# Designing an antibody Fv against a Cro/C1-type helix-turn-helix protein

The target is a Cro/C1-type helix-turn-helix DNA-binding protein from Flavobacterium: MLVNKYVCNFIAKKWIINRLDSNGKVVTMRQYAKDCNLATSTITKILTPDGYNIPLTTINNICQKEKTPLSQFFTAFEKEYGISIIDEFLKKKK

The starting Fv, with heavy (H:) and light (L:) chains each numbered sequentially, is: VH: EVQLVQSGAEVKKPGESLRISCKGSGYPFLWYWISWVRQMPGKGLEWMGRIDPHIGIINYSPSFQGHVTLSADKSISTAYLQWSSLKASDTAIYYCARGDLREGSPLDSWGQGTLVTVSS VL: DIQMTQSPSSLSASVGDRVTITCRASQSDLLSPNWYQQKPGKAPKLLIYAANNLQSGVPSRFSGRLSGTDFTLTISSLQPEDFATYYCQQLYNGRSTFGQGTKVEIK

Modelled complex:
Amino acid sequence: MLVNKYVCNFIAKKWIINRLDSNGKVVTMRQYAKDCNLATSTITKILTPDGYNIPLTTINNICQKEKTPLSQFFTAFEKEYGISIIDEFLKKKK
Amino acid sequence: EVQLVQSGAEVKKPGESLRISCKGSGYPFLWYWISWVRQMPGKGLEWMGRIDPHIGIINYSPSFQGHVTLSADKSISTAYLQWSSLKASDTAIYYCARGDLREGSPLDSWGQGTLVTVSS
Amino acid sequence: DIQMTQSPSSLSASVGDRVTITCRASQSDLLSPNWYQQKPGKAPKLLIYAANNLQSGVPSRFSGRLSGTDFTLTISSLQPEDFATYYCQQLYNGRSTFGQGTKVEIK
């Protein structure tokens, strides 16, 4: 579950929080969801502290909107959260 | 107008505990990392760690892990740096800084610094 | 973790000089280096983020470059207000490291 929490948080910070359109106006959650071909409730779940079990298809929809290959997305994600993922795995082994 | 306002200077003795604070305003506090940076007298910058107030992740520098504790109270937009037992070598200026959402999480806004002096 | 080796540790230059400061990372697979300026008694100030992007309000005489493991900060024509200590910084795996700093002094 913690990996889903980290992925949701990474998406939120990278692409949703304080998002501005070409006119400098804040993009609403409703508009961002529409742009990604997602329900607004999906964006709301991404923004919660625990995130949710985000489907790969949802990640892909967001990545398509952001013109970011999935491999590039997960590479950037691991560079930001790699130590936290490793620490979680080691706690379970102990 | 992003602002980070730190608590005032402290004079302490070895063995005492201390918690210093960093209050953020002018931005959605809980969505941004807060980093803590030590600068010993006449020395360079040392990154101590960071906290994400939204999801509660803390990343420590290996040099500071176990020596300090980071925490945050998101209800009052405040991050904390804490020692349970100060040493003379903790004498330094401590900055808090906001990790921006752009690539590389640049520290784009800094507090004014808190001077901590630890002497017997 | 990533080690950051910054050089030189100090330099003296005249107003108008071109100044270059280098930072070398211990690994080539790095996120995006940042550069900071710190004047005596003041908090650091962000100059460059993600290798080569100027922070808002920073003069265009400052520039950054990343090549492999080397990042450079260049001041094309040093001004009197550029006396400061400069630090590189890199975030990787959720941890950050500063270079040891370069103090720029007037001749």

All structures and outcomes here are computed predictions, not laboratory measurements.

## Design 1

If H:I55K/H:I57V were made, would binding suffer? Yes, predicted binding suffers badly, and the starting design remains the current lead.

In CDR-H2, H:Ile55 rests against the target's Lys5, Asn9 and Pro49, and H:Ile57 against its Tyr6 and Tyr81 (target residues carry no prefix). The variant cannot be placed reliably. A positive charge beside Lys5 or thinner coverage of the tyrosines could be responsible.

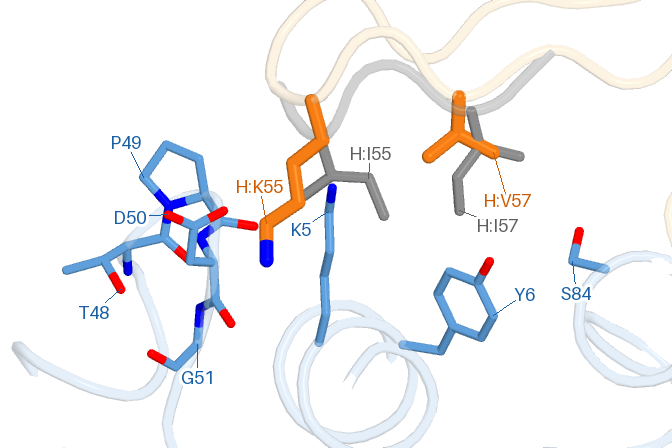
H:I55K/H:I57V laid onto the earlier pose near Lys5, Tyr6 and Pro49, with old side chains gray, new ones orange and target residues blue. Each close-up shows one of several predicted models, with close polar atoms joined by dashes; the text goes by what most predictions agree on, which may be fewer bonds.

## Design 2

Does L:D29S/L:L31I help, hurt or make no difference? It is predicted to be neutral and is not kept.

Both positions lie in CDR-L1. L:29 makes no lasting contact with either side chain, and L:Leu31 only grazes Lys79, so little is lost when isoleucine falls short of it.

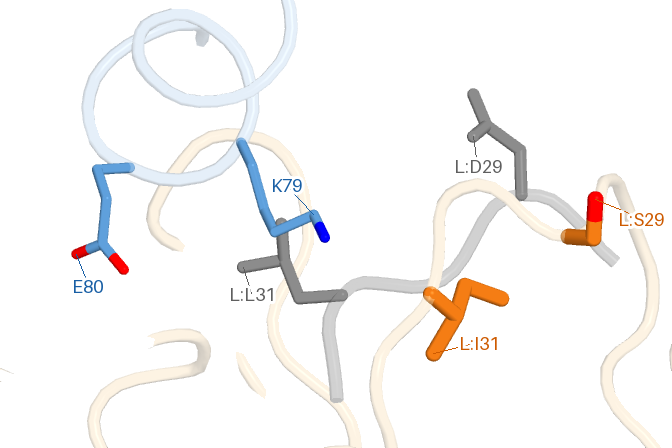
L:D29S/L:L31I with target Lys79 and Glu80.

## Design 3

Which way does binding move with H:W33F/H:R50P/L:L30Y? Downward, in the prediction, so the lead stands.

Glu80 loses both a hydrogen bond from H:Trp33 in CDR-H1 and a salt bridge from H:Arg50 in CDR-H2. Phenylalanine lies against Lys13 and Tyr81 but has no donor, and proline loses contact. L:Tyr30 reaches Thr75 and Lys79, apparently too little to compensate.

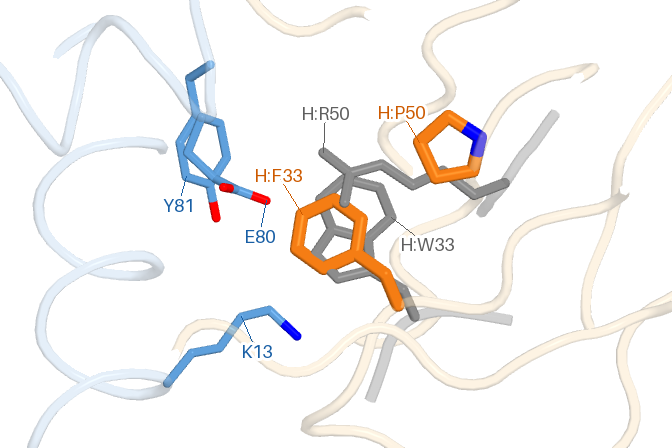
H:W33F/H:R50P with target Lys13, Glu80 and Tyr81.

## Design 4

Suppose someone swapped in H:D52S/L:R95H. Would that be an upgrade? No, it is a steep predicted downgrade and is dropped.

In the lead, H:Asp52 of CDR-H2 hydrogen-bonds to Asn9 and forms a salt bridge with Lys13, while L:Arg95 of CDR-L3 leans on Ile83. No dependable pose emerges for the variant. Serine cannot supply the negative charge, though either substitution may contribute.

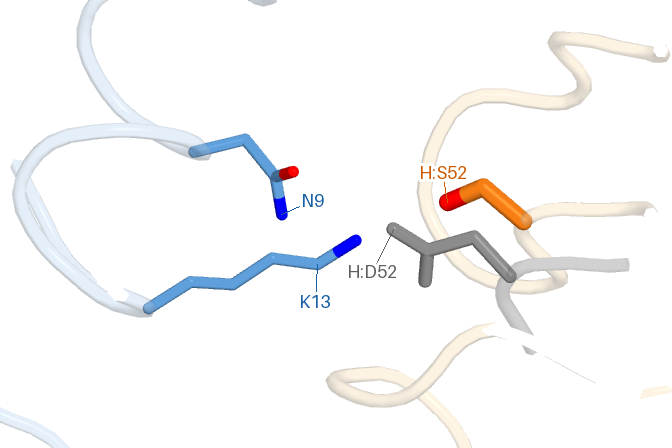
H:D52S with target Asn9 and Lys13.

## Design 5

Would H:H54R make binding worse or better? Better, by prediction, and this becomes the current lead.

H:His54 in CDR-H2 hydrogen-bonds to the Leu47 backbone and sits against Pro49. Arginine gives up that packing but keeps the bond and adds one to Asn9, which its length and multiple donors plausibly allow. Elsewhere, H:Glu103 gains a salt bridge with Lys79, and L:Asn93 a backbone bond with Ile83.

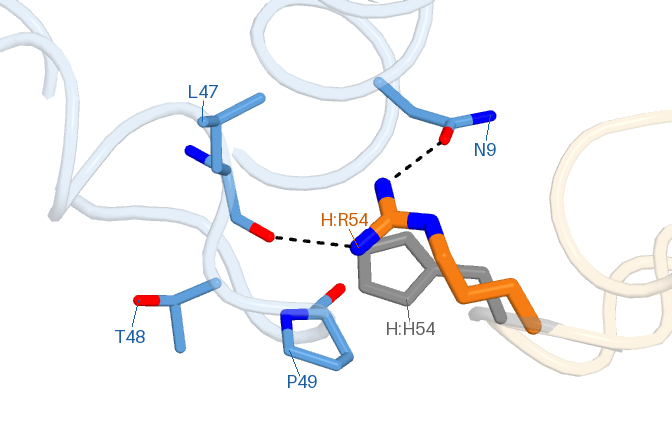
H:H54R with target Asn9, Leu47, Thr48 and Pro49.

## Design 6

Does H:P106A/L:L31Y tend to improve or spoil binding? It improves predicted binding, and both substitutions carry forward.

L:Tyr31 lays its larger side chain against Lys79, which leucine merely brushed. H:106 in CDR-H3 stays off the target, but removing proline may let the loop resettle: H:Leu101 now also meets Phe10, Lys14 and Glu80, while the H:Glu103 salt bridge disappears. The credit cannot be divided here.

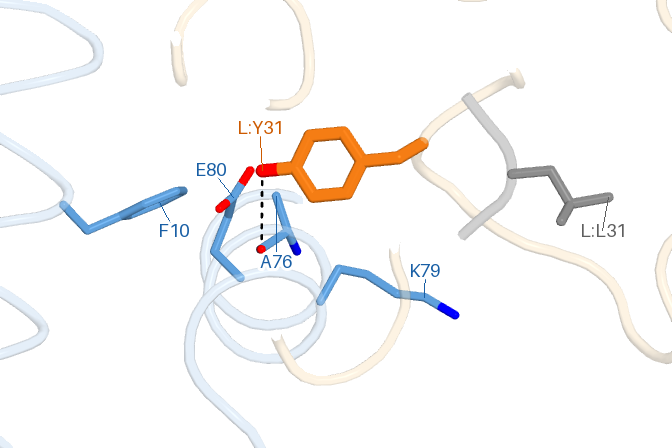
L:L31Y with the old binder laid onto the new pose, near target Phe10, Ala76, Lys79 and Glu80.

## Design 7

Would binding suffer under H:D52T/H:R102N/H:G104S? Yes, severely in the model, so the lead is unchanged.

The variant has no trustworthy pose. In the lead's CDR-H3, H:Arg102 lies along Lys14 and bonds to the Asn18 backbone, and H:Gly104 skims Glu80. Those changes may matter, but as in design 4, the charge facing Lys13 at H:52 is gone.

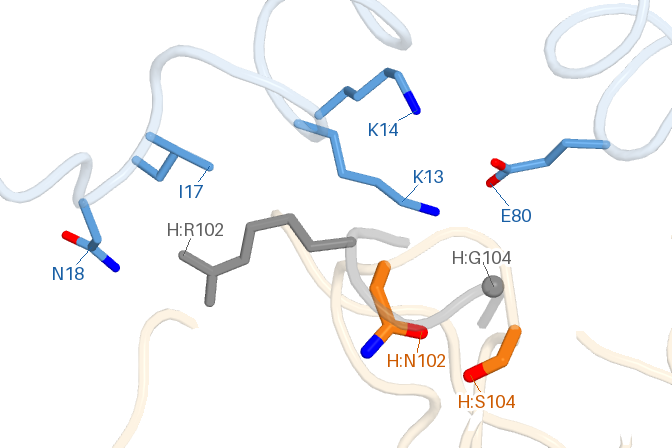
H:R102N/H:G104S with target Lys13, Lys14, Asn18 and Glu80.

## Design 8

How does L:N93H rate: helpful, harmful or neutral? Neutral in the prediction, so asparagine stays.

L:Asn93 in CDR-L3 touches Gly82 and forms backbone-to-backbone hydrogen bonds with Lys79 and Ile83. Histidine preserves these and adds packing on Glu78. The main chain probably does the important work here.

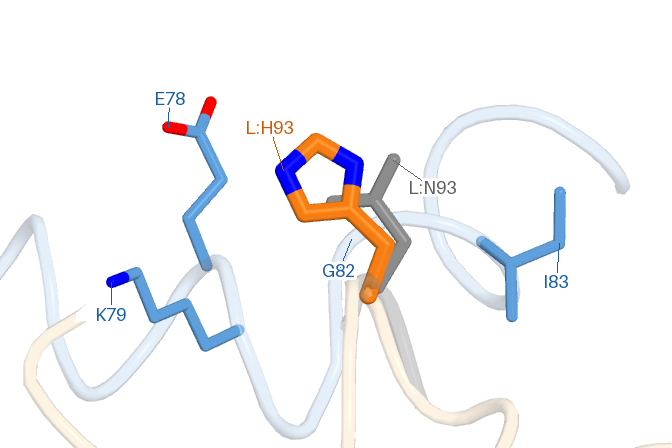
L:N93H with target Glu78, Lys79, Gly82 and Ile83.

## Design 9

Where does H:Y32F/L:N93Y take binding? Nowhere; predicted binding stays flat, and the lead holds.

L:Tyr93 keeps the backbone bonds and extends to Glu78 and Ile86. In CDR-H1, H:Phe32 loses tyrosine's faint contact with Lys13 and Asn18. Both changes may be minor, or they may cancel.

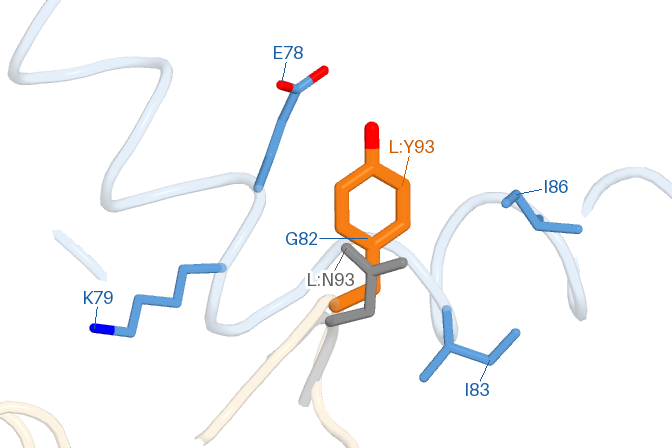
L:N93Y with target Glu78, Lys79, Gly82, Ile83 and Ile86.

## Design 10

Would swapping in H:P28G/H:R54H/L:L30D be an upgrade? No, it is a predicted downgrade and is set aside.

Restoring H:His54 trades the Asn9 bond for Pro49 packing, reversing design 5. L:Asp30 only grazes Lys79, where leucine packed, and H:Gly28 in CDR-H1 loses proline's slight touch on Asn18. The reversal is a likely contributor, though it is not tested alone here.

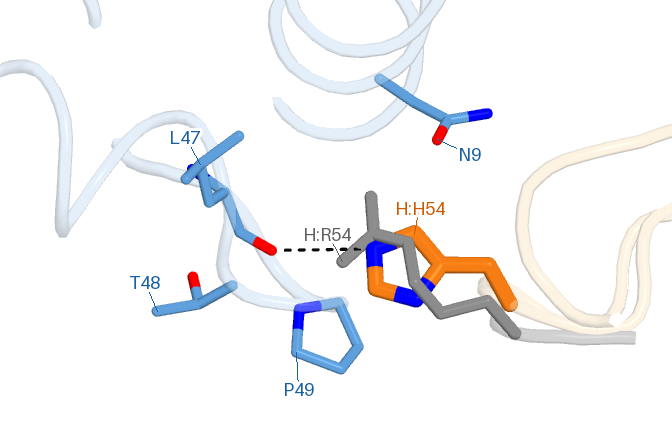
H:R54H with target Asn9, Leu47, Thr48 and Pro49.

## Design 11

Is binding worse or better with H:R54K/L:L91S? It is predicted to be much worse, and neither substitution is kept.

H:Lys54 retains the charge and the Leu47 backbone bond but misses Asn9. In CDR-L3, L:Leu91 covers Lys79 and Glu80, whereas the small, polar serine reaches neither. Packing also slips at H:Ile55 and H:Leu101. Either substitution could drive the loss.

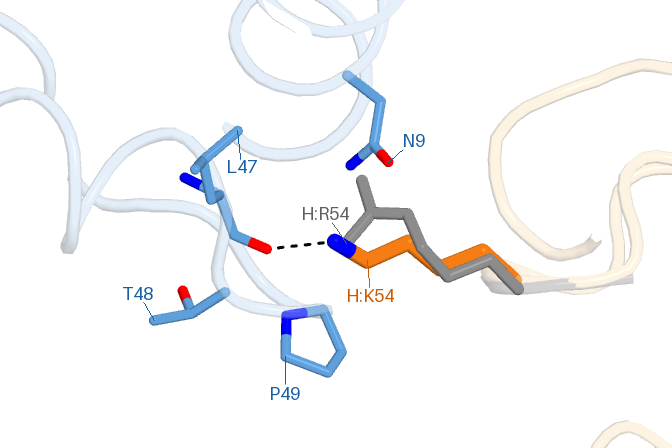
H:R54K with target Asn9, Leu47, Thr48 and Pro49.

## Design 12

Does H:P28L/H:R54G/L:L30I improve or spoil binding? It seems to do neither in the model, so the lead remains.

H:Gly54 loses both of arginine's bonds, and H:Asp52 releases Asn9. H:Leu28 brushes Ile17, L:Ile30 bonds to Lys79 through its backbone, and H:Trp31 settles onto Leu47. The contacts do not fully explain the tie, but H:Arg54 appears dispensable in this combination, which casts more suspicion on L:L91S in design 11.

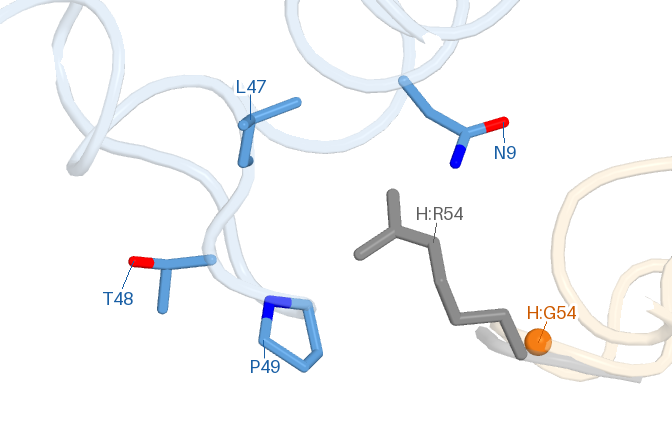
H:R54G with target Asn9, Leu47, Thr48 and Pro49.

## Design 13

If H:D52N/L:D29N were introduced, would binding suffer? Yes, predicted binding falls sharply, and the pair is discarded.

Again the model finds no convincing pose. L:Asp29 is off the interface and was replaced uneventfully in design 2, which points to H:52. Asparagine has aspartate's shape without its charge, suggesting that the salt bridge to Lys13 is what counts.

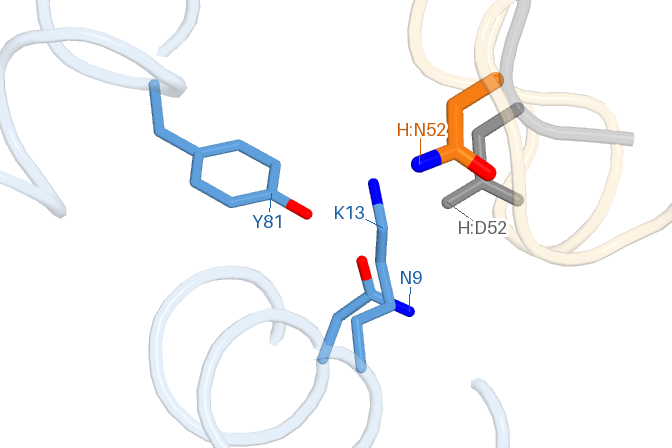
H:D52N with target Asn9, Lys13 and Tyr81.

## Design 14

Does L:S28N/L:Y31L help, hurt or leave things level? It hurts predicted binding, so the lead stays.

L:28 in CDR-L1 has no stable contact before or after. Returning L:31 to leucine reduces the packing on Lys79 to a graze, suggesting that tyrosine is useful in this lead.

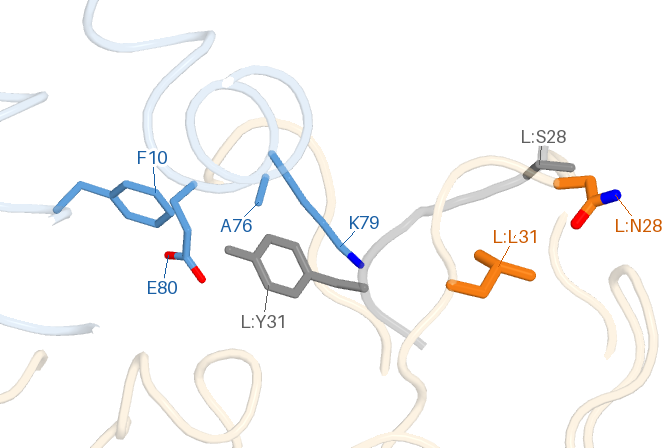
L:S28N/L:Y31L with target Phe10, Ala76, Lys79 and Glu80.

## Design 15

In which direction does H:W33D/H:G104R/L:N93R move binding? The prediction moves downward, and none of the three is kept.

New salt bridges join H:Asp33 to Lys13 and L:Arg93 to Glu78. However, tryptophan's packing on Tyr81 is lost, H:Arg104 finds no partner, and H:Arg102 lets go of Asn18. Added charge pairs apparently do not make up for these losses.

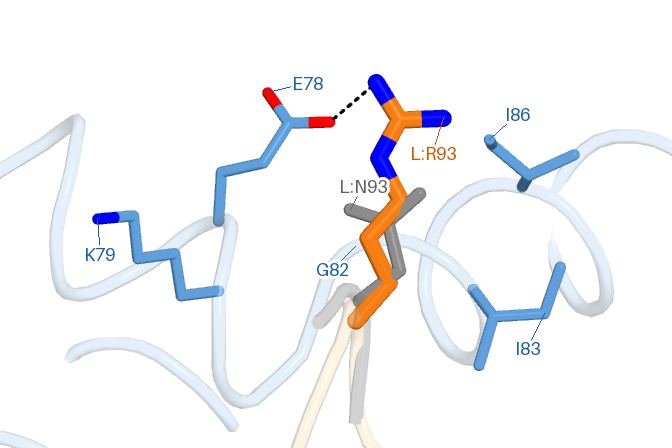
L:N93R with target Glu78, Lys79, Gly82, Ile83 and Ile86.

## Design 16

Suppose H:L101V/H:R102A/L:Y31I were swapped in. Is that an upgrade? Yes, a predicted upgrade, and it becomes the lead.

H:Val101 keeps Phe10, Lys13 and Lys14 but leaves Glu80 and Tyr81. H:Ala102 loses the Asn18 bond and just brushes the two lysines, L:Ile31 only skims Lys79, and H:Trp31 gains packing on Leu47. With contacts mostly shrinking, they do not explain the gain. Removing a positive charge beside Lys13 and Lys14 may help, but no substitution is isolated.

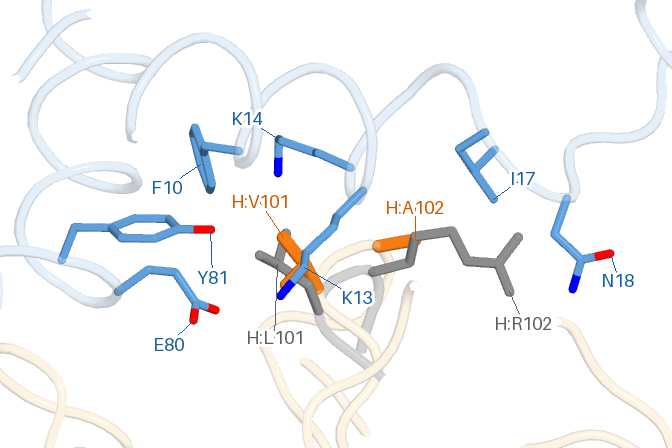
H:L101V/H:R102A with target Phe10, Lys13, Lys14, Asn18, Glu80 and Tyr81.

## The resulting binder

Design 16 is the best overall, with a confidently modelled interface and far better predicted binding than the start. It carries H:H54R/H:L101V/H:R102A/H:P106A/L:L31I.

Its sequence is: VH: EVQLVQSGAEVKKPGESLRISCKGSGYPFLWYWISWVRQMPGKGLEWMGRIDPRIGIINYSPSFQGHVTLSADKSISTAYLQWSSLKASDTAIYYCARGDVAEGSALDSWGQGTLVTVSS VL: DIQMTQSPSSLSASVGDRVTITCRASQSDLISPNWYQQKPGKAPKLLIYAANNLQSGVPSRFSGRLSGTDFTLTISSLQPEDFATYYCQQLYNGRSTFGQGTKVEIK

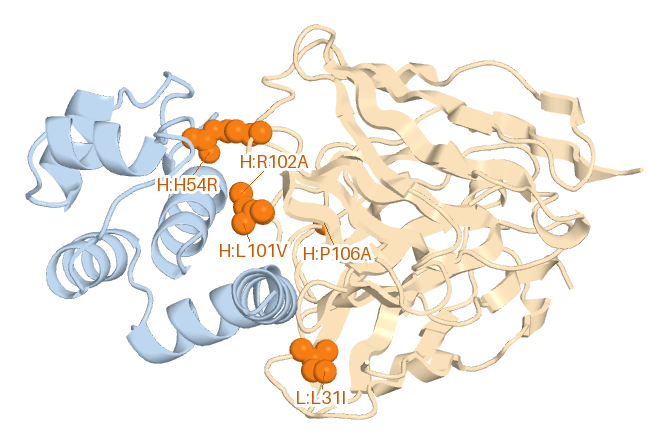
The final complex, with the target pale blue, the binder pale orange and side chains that differ from the start as orange spheres.

## What this target wants

The predictions favor a negative charge at H:52 facing Lys13: every design with a neutral residue there fares far worse, though each has other substitutions too. They also favor keeping H:Arg50 paired with Glu80 and H:Trp33 against Tyr81.

Hydrophobic side chains carry much of the remaining modelled interface: H:Trp31 on Ala12, Ile17 and Leu47; H:Ile55 and H:Ile57 on Lys5, Pro49, Tyr6 and Tyr81; H:Val101 on Phe10 and the neighbouring lysines; and L:Leu91 on Lys79 and Glu80.

At H:54, arginine is preferred to histidine, although glycine is tolerated in one combination. L:93 accepts several side chains while keeping its backbone bonds to Lys79 and Ile83. Tyrosine at L:31 appears useful but not essential, and the best design pairs valine at H:101 with alanine at H:102.

The predictions argue against neutralizing H:Asp52, stripping Glu80 of its partners, or putting polar or charged residues at H:33, H:55 or L:91. Extra contacts alone do not guarantee better predicted binding.